# Nanobody side chains on the NrdR ATP-cone domain: a residue-by-residue workshop

## The chemical problem

A binder for this site faces a mostly helical surface with mixed demands. Greasy side chains want to be covered, amides want hydrogen-bonding partners, and charges of both signs sit among them. A nanobody must meet all of these with a few loop residues.

The target is the ATP-cone domain of the transcriptional repressor NrdR from *Ehrlichia canis*. Every structure and every outcome described here is computed; none has been measured.

Target sequence: FMVIKKNGETEPFNKQKLLSSILIATKKRPVSHEGINVMVNNIFYELEGKKENAVPTDVIGKMVMDNLFKLDKVAYVRFASVYMNFKNIND

Starting nanobody: QVQLQESGGGLVQAGGSLRLTCALSERASRLLALGWFRQPPGKEREFVASLGYFSGTTHYTDSVKGRFTISRDNAENTLYLQMNSLKTEDTAVYYCAASRRFATDDEEEYQYWGQGTQVTVSS

In silico complex, binder last:
Amino acid sequence: FMVIKKNGETEPFNKQKLLSSILIATKKRPVSHEGINVMVNNIFYELEGKKENAVPTDVIGKMVMDNLFKLDKVAYVRFASVYMNFKNIND
Amino acid sequence: QVQLQESGGGLVQAGGSLRLTCALSERASRLLALGWFRQPPGKEREFVASLGYFSGTTHYTDSVKGRFTISRDNAENTLYLQMNSLKTEDTAVYYCAASRRFATDDEEEYQYWGQGTQVTVSS
């Protein structure tokens, strides 16, 4: 399936790209790499099962953030600041 | 499909102990969290304890801290709840639960549930 970016561009879903982003957010946190990999696979399986051709990046980001909130609050905050586009241009 | 079956419930005197067992199907792959919930008579189901599948991190509701212990046997694919110093307010139907998400005390995050086992604590 395709991912719809915030700017309207689409790209194929890249599981390794998502996993890398999560691993950066969880760096030096007391979390299992195996658990993170299972989480990413579960997200992929759930989205593929819906048979949608394209998925907004915000939907994927929220699924990750919901999991990280229960797993590790620091990783949640780190991921939120990068993935959910909290940055303000020129503020 | 993950299937869960509780056992070990029964009648026990206050101050006594019970150990609840939850058998998980052998296709328990892709689980991230395990939990115990309970439904007291005439009340809504409430959180008791959770266990991170890979991390082993535990969480307990305040009323059971120091008395209950959640644990798992990796080889047997079995979840336990050791209940010590039981009180009459612990009387409830106890449910084991499992999730494909990281989850703690929110029952809505658990997708798989057992049928429940009755625990009755007499004075």

Numbers run sequentially along each chain, so the nanobody's do not follow an antibody numbering scheme.

On the target, Val38, Met39, Ile43, Met63 and Leu71 are the greasy residues, Asn42 and Asn67 the amides, Glu34 and Glu46 the acids, and Lys70 a base. In the starting model, the binder's Leu32 (CDR1) and Phe54 (CDR2) cover Gly35 and Val38, with Leu32 also reaching Met39 and Phe54 reaching Glu34. Arg30 (CDR1) lies against Tyr45. In CDR3, Phe102 rests on Gly35, Met39, Asn67, Lys70 and Leu71, while Asp105 and Asp106 form salt bridges with Lys70, which Glu109 also touches. The backbones of Arg30 and Arg100 hydrogen-bond to Asn42, and that of Phe102 to Asn67.

This design is the first incumbent. Each variant below changes the incumbent of the moment.

## F54A

Q: What does the F54A mutation in CDR2, which trims an aromatic ring to a methyl group, do to the starting design?

A: It is predicted to be severely damaging, and the incumbent stays. Phe54 covers the target's Glu34, Gly35 and Val38. With Ala54 the model no longer settles on a trustworthy arrangement, so there are no new contacts to read. The likely reason is lost size: a methyl group covers far less greasy surface than a ring.

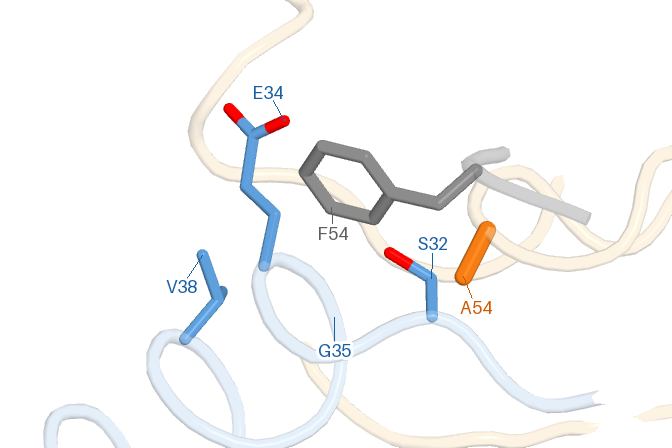
F54A laid onto the earlier design's pose, with the old side chain gray, the new one orange and the target's Ser32, Glu34, Gly35 and Val38 blue. Each close-up shows one of several predicted models, with close polar atoms joined by dashes; the text follows the consensus of the predictions, so the two can differ.

## T104S

Q: How does the incumbent respond to T104S in CDR3, which removes one methyl group and keeps the hydroxyl?

A: The mutation is predicted to destabilize the complex strongly, so Thr104 remains. That is surprising, because Thr104 makes only slight contact with the target's Lys70. The Ser104 variant yields no reliable pose, and the contacts do not explain so large an effect.

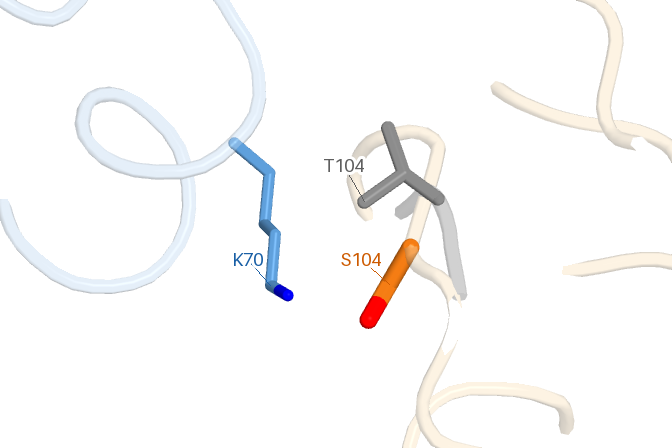
T104S laid onto the earlier design's pose, beside the target's Lys70.

## L32I

Q: In CDR1, L32I exchanges one greasy side chain for another of equal size. Does the interface notice?

A: Yes: the variant is predicted to be highly damaging and is not carried forward. Leu32 lies against the target's Gly35, Val38 and Met39, and with Ile32 the prediction loses confidence in any placement. Since size and greasiness are matched, the side chain's branching shape may be what matters.

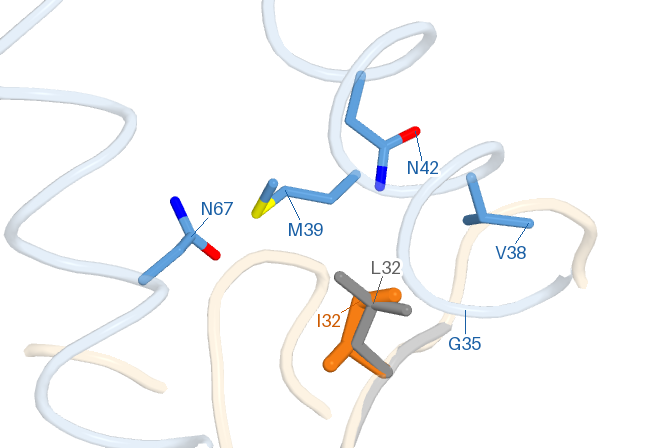
L32I laid onto the earlier design's pose, with the target's Gly35, Val38, Met39, Asn42 and Asn67.

## L32S

Q: What if the same CDR1 position becomes small and polar, through L32S?

A: This too is predicted to destabilize the complex strongly, and Leu32 is kept. The residue's contacts with Gly35, Val38 and Met39 are greasy ones, and no dependable pose emerges with Ser32. A short, polar side chain is probably a poor substitute for covering Val38 and Met39.

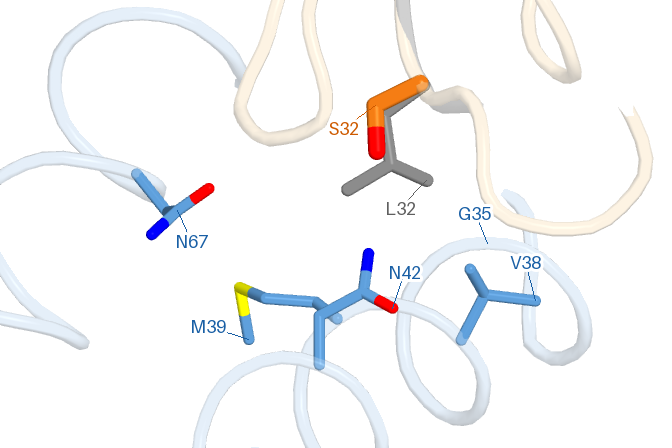
L32S laid onto the earlier design's pose, with the target's Gly35, Val38, Met39, Asn42 and Asn67.

## T57R

Q: T57R places a long, positively charged side chain in CDR2. What follows?

A: The mutation is predicted to be advantageous, and T57R becomes part of the new incumbent. Thr57 has no lasting contact with the target, whereas the side chain of Arg57 hydrogen-bonds to the backbone of Pro30 and Leu71. Elsewhere, the binder's Arg101 gains a salt bridge with the target's Glu46. Arg57's length and polarity plausibly let it use backbone groups that threonine leaves alone.

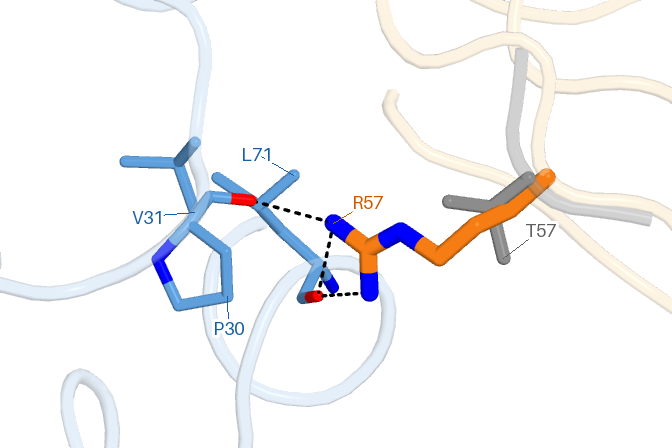
T57R with the target's Pro30, Val31 and Leu71.

## E109Q

Q: E109Q in CDR3 removes a negative charge while hardly changing the side chain's size. How does the T57R incumbent take it?

A: Badly: the variant is predicted to be strongly damaging, and Glu109 stays. In this incumbent, Glu109 both lies against the target's Lys70 and forms a salt bridge with it. The Gln109 model offers no pose worth trusting. Glutamine is neutral and cannot form that salt bridge, which may account for the loss.

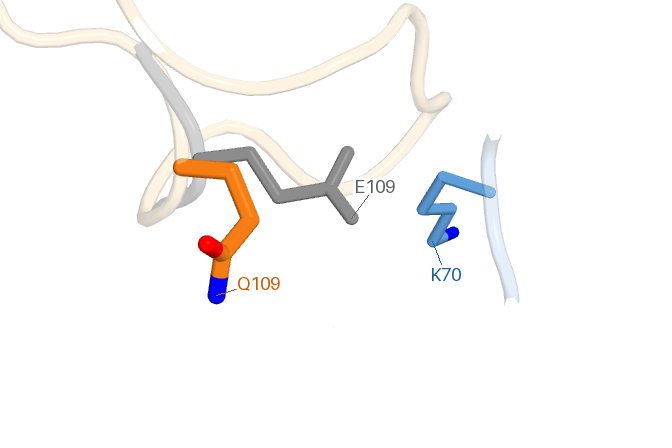
E109Q laid onto the earlier design's pose, beside the target's Lys70.

## F54Y

Q: F54Y keeps the CDR2 ring and adds a hydroxyl. Is that a small step for this incumbent?

A: Not here: it is predicted to be severely damaging, and Phe54 is retained. Phe54 covers Glu34, Gly35 and Val38 of the target, while Tyr54 leaves the model without a convincing arrangement. The aromatic ring is still present, so the contacts alone do not say why the drop is so large.

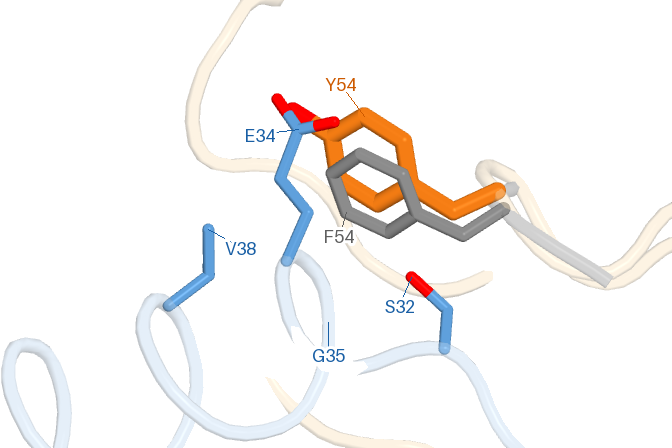
F54Y laid onto the earlier design's pose, with the target's Ser32, Glu34, Gly35 and Val38.

## S29E

Q: What changes when S29E introduces a negative charge in CDR1?

A: Very little: the mutation is predicted to be tolerated, with no real change, and the incumbent keeps Ser29. Ser29 only grazes the target's Val38, and Glu29 has no lasting contact at all. With so little at stake in the interface, a neutral result is unsurprising.

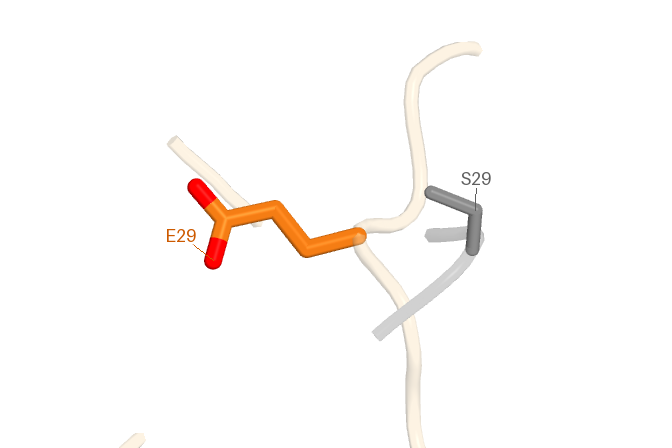
S29E, with the old binder laid onto the new pose and no target residue close enough to be drawn.

## F102W

Q: F102W replaces one CDR3 aromatic with a larger one. What does the extra size do?

A: The variant is predicted to destabilize the complex strongly, so Phe102 stays. Phe102 covers the target's Gly35, Met39, Asn67 and Leu71, and its backbone hydrogen-bonds to Asn67. No credible set of contacts replaces these with Trp102. Perhaps the bulkier ring system is simply too large for this spot.

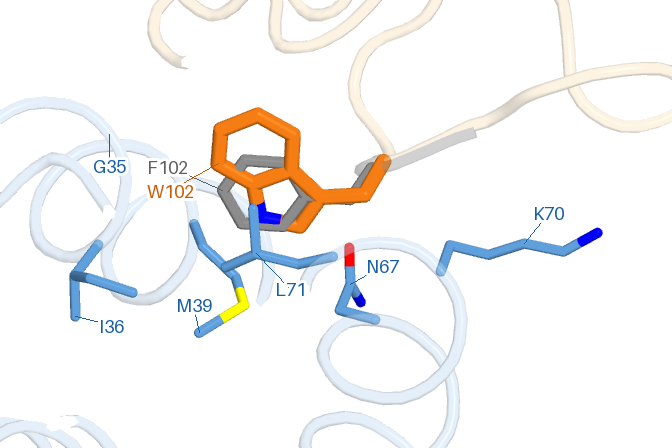
F102W with the target's Gly35, Ile36, Met39, Asn67, Lys70 and Leu71.

## R101G

Q: How much does the incumbent depend on the side chain that R101G strips from CDR3?

A: Heavily, it seems: the mutation is predicted to be very damaging, and Arg101 is kept for now. Arg101 forms a salt bridge with the target's Glu46, and the Gly101 variant has no pose the model can vouch for. Glycine has neither charge nor side chain to offer Glu46, a plausible cause of the loss.

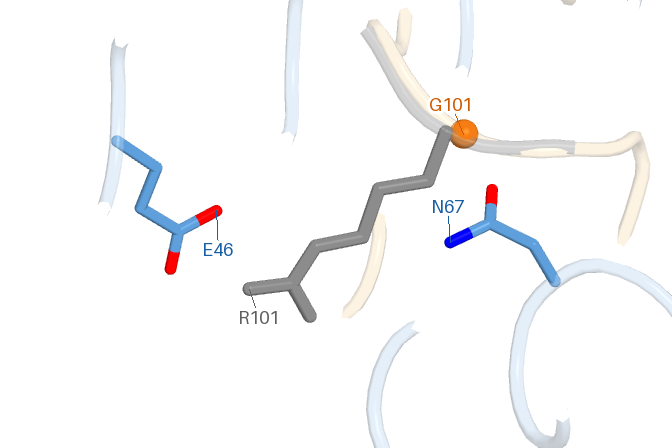
R101G laid onto the earlier design's pose, with the target's Glu46 and Asn67.

## R101W

Q: R101W gives up the charge at the same position but installs a large aromatic. Which way does it go?

A: It is predicted to stabilize the complex relative to the incumbent, so R101W joins T57R in the new one. Arg101's salt bridge with Glu46 gives way to broad contact between Trp101 and the target's Asn42, Ile43, Glu46, Met63 and Asn67. The neighbouring Arg100 gains a salt bridge with Glu46, while Thr104 loses a hydrogen bond to Lys70. The large ring system probably helps by covering more surface, including greasy Ile43 and Met63.

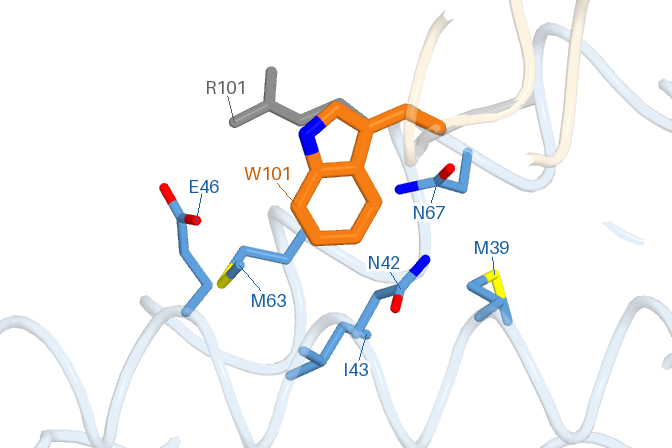
R101W with the target's Met39, Asn42, Ile43, Glu46, Met63 and Asn67.

## R30K

Q: R30K in CDR1 swaps one positive side chain for another. Does the new incumbent distinguish them?

A: Hardly: the variant is predicted to be tolerated, about level with the incumbent, which keeps Arg30. The backbone hydrogen bond to the target's Asn42 persists with Lys30, although the contact with Tyr45 disappears. Retaining the positive charge may be enough to offset that loss.

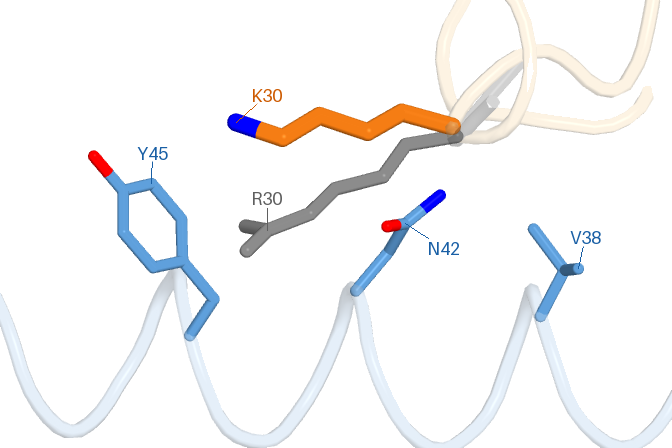
R30K with the target's Val38, Asn42 and Tyr45.

## F54Y with Trp101 in place

Q: F54Y is tried again, now with Trp101 in the incumbent. Does the background matter?

A: It appears to: here the mutation is predicted to be tolerated, with essentially no change, and Phe54 stays. Tyr54 touches the same target residues as Phe54, namely Glu34, Gly35 and Val38. The only difference from the earlier F54Y background is R101W, so tolerance seems to depend on that change, though the contacts do not show how.

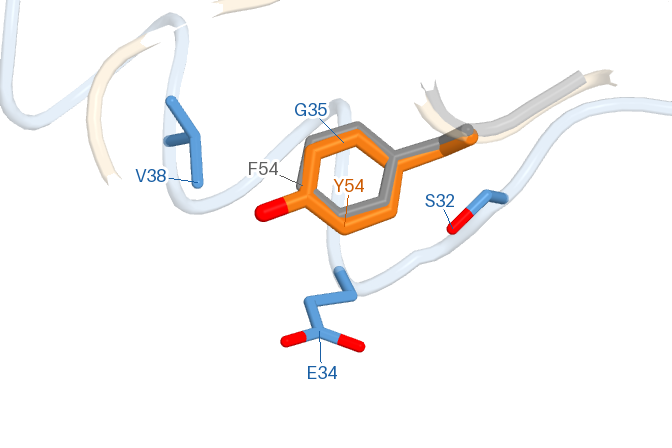
F54Y with the target's Ser32, Glu34, Gly35 and Val38.

## W101T

Q: What does W101T, which puts a small polar side chain in the tryptophan's place, do?

A: It is predicted to be severely damaging, and Trp101 remains. The tryptophan's contacts with Asn42, Ile43, Glu46, Met63 and Asn67 have no trustworthy replacement in the Thr101 model. Threonine is probably too small to cover the same surface.

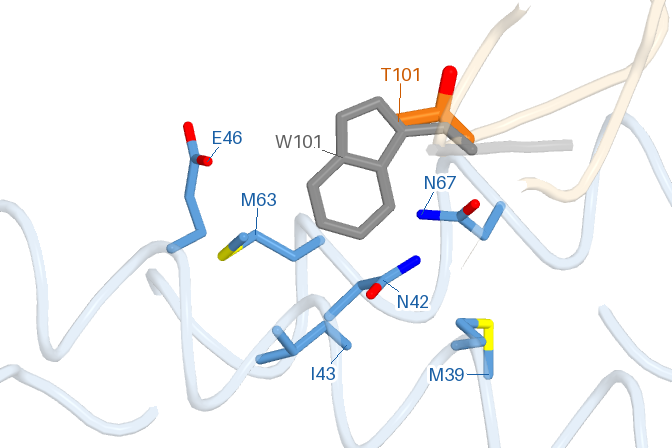
W101T laid onto the earlier design's pose, with the target's Met39, Asn42, Ile43, Glu46, Met63 and Asn67.

## W101M

Q: Can a flexible greasy chain stand in for the aromatic, as W101M proposes?

A: Only in part: the variant is predicted to be plainly damaging, though less so than W101T, and the incumbent is unchanged. Met101 still touches the target's Asn42, Ile43 and Asn67 but loses Glu46 and Met63. Arg100's salt bridge with Glu46 goes as well. Methionine's smaller surface likely explains the reduced contact.

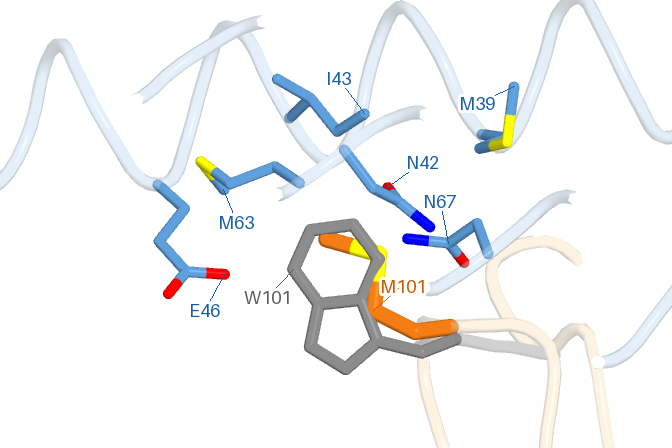
W101M with the target's Met39, Asn42, Ile43, Glu46, Met63 and Asn67.

## L32I with Trp101 in place

Q: L32I also returns in the Trp101 background. Is the answer different this time?

A: No: it is again predicted to destabilize the complex strongly, and Leu32 stays. Leu32 has the same partners as before, Gly35, Val38 and Met39, and Ile32 again leaves no pose to rely on. The repeat fits the idea that side-chain shape counts here as well as greasiness.

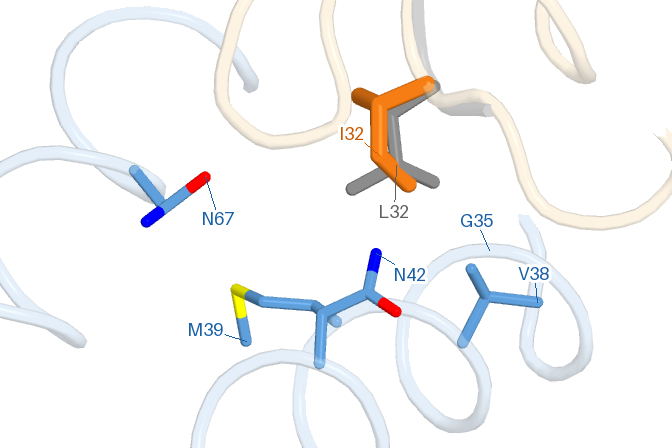
L32I laid onto the earlier design's pose, with the target's Gly35, Val38, Met39, Asn42 and Asn67.

## R30D

Q: R30D reverses the charge at the CDR1 arginine. What is the effect?

A: The mutation is predicted to be highly damaging, and Arg30 is kept. Arg30 touches the target's Tyr45 and hydrogen-bonds to Asn42 through its backbone; the Asp30 model gives no firm placement. Because lysine is tolerated here, the reversed charge is a likely culprit, perhaps through repulsion from the target's acidic residues.

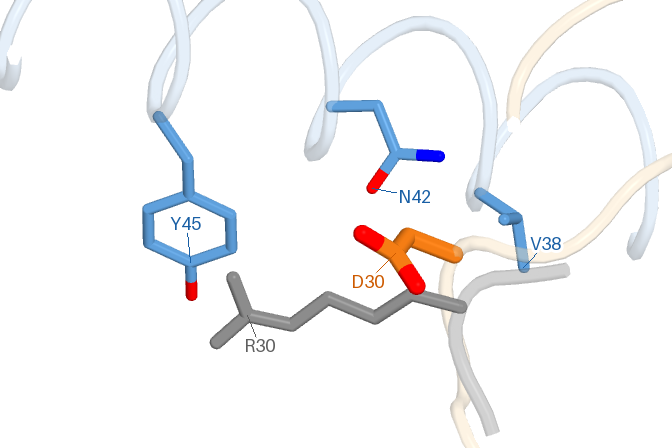
R30D laid onto the earlier design's pose, with the target's Val38, Asn42 and Tyr45.

## The overall best

The last incumbent is the overall best: the starting design plus T57R + R101W. It is predicted to be far better than the start, with moderate confidence in its interface.

Final nanobody: QVQLQESGGGLVQAGGSLRLTCALSERASRLLALGWFRQPPGKEREFVASLGYFSGRTHYTDSVKGRFTISRDNAENTLYLQMNSLKTEDTAVYYCAASRWFATDDEEEYQYWGQGTQVTVSS

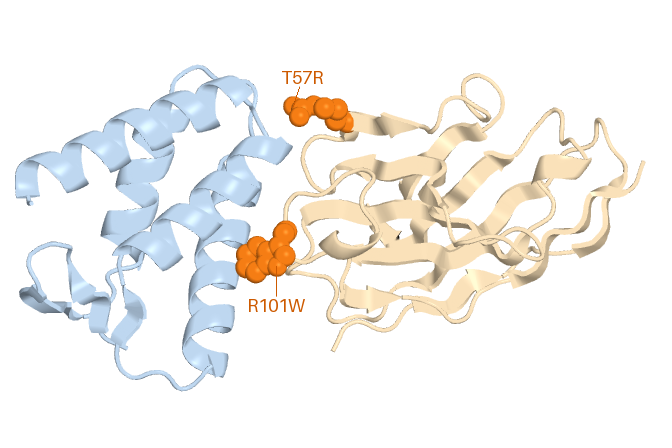
The whole final complex, with the target pale blue, the binder pale orange and the side chains that differ from the start shown as orange spheres.

## What this target wants from a binder

The predictions favor a greasy core with well-placed charges around it. Leucine is preferred at position 32, against Gly35, Val38 and Met39; both isoleucine and serine fail there. Position 54 wants an aromatic: phenylalanine is the safer choice, since tyrosine is tolerated only once Trp101 is present. Phenylalanine also suits position 102, where tryptophan, the only alternative tried, is damaging.

Position 101 favors a broad aromatic over Asn42, Ile43, Glu46, Met63 and Asn67. Arginine serves less well, methionine falls short of tryptophan, and glycine and threonine fare very poorly in their respective backgrounds.

For charge, the predictions favor arginine at 57, reaching target backbone, and glutamate at 109, facing Lys70. Position 30 accepts either positive side chain but not aspartate. Arg100's salt bridge with Glu46 accompanies the better designs, but no variant tests that residue alone.

The changes to avoid are shrinking the greasy contacts, neutralizing Glu109 and placing an acid at 30. Thr104 also deserves caution: even serine is predicted to be damaging there, for reasons the contacts leave open.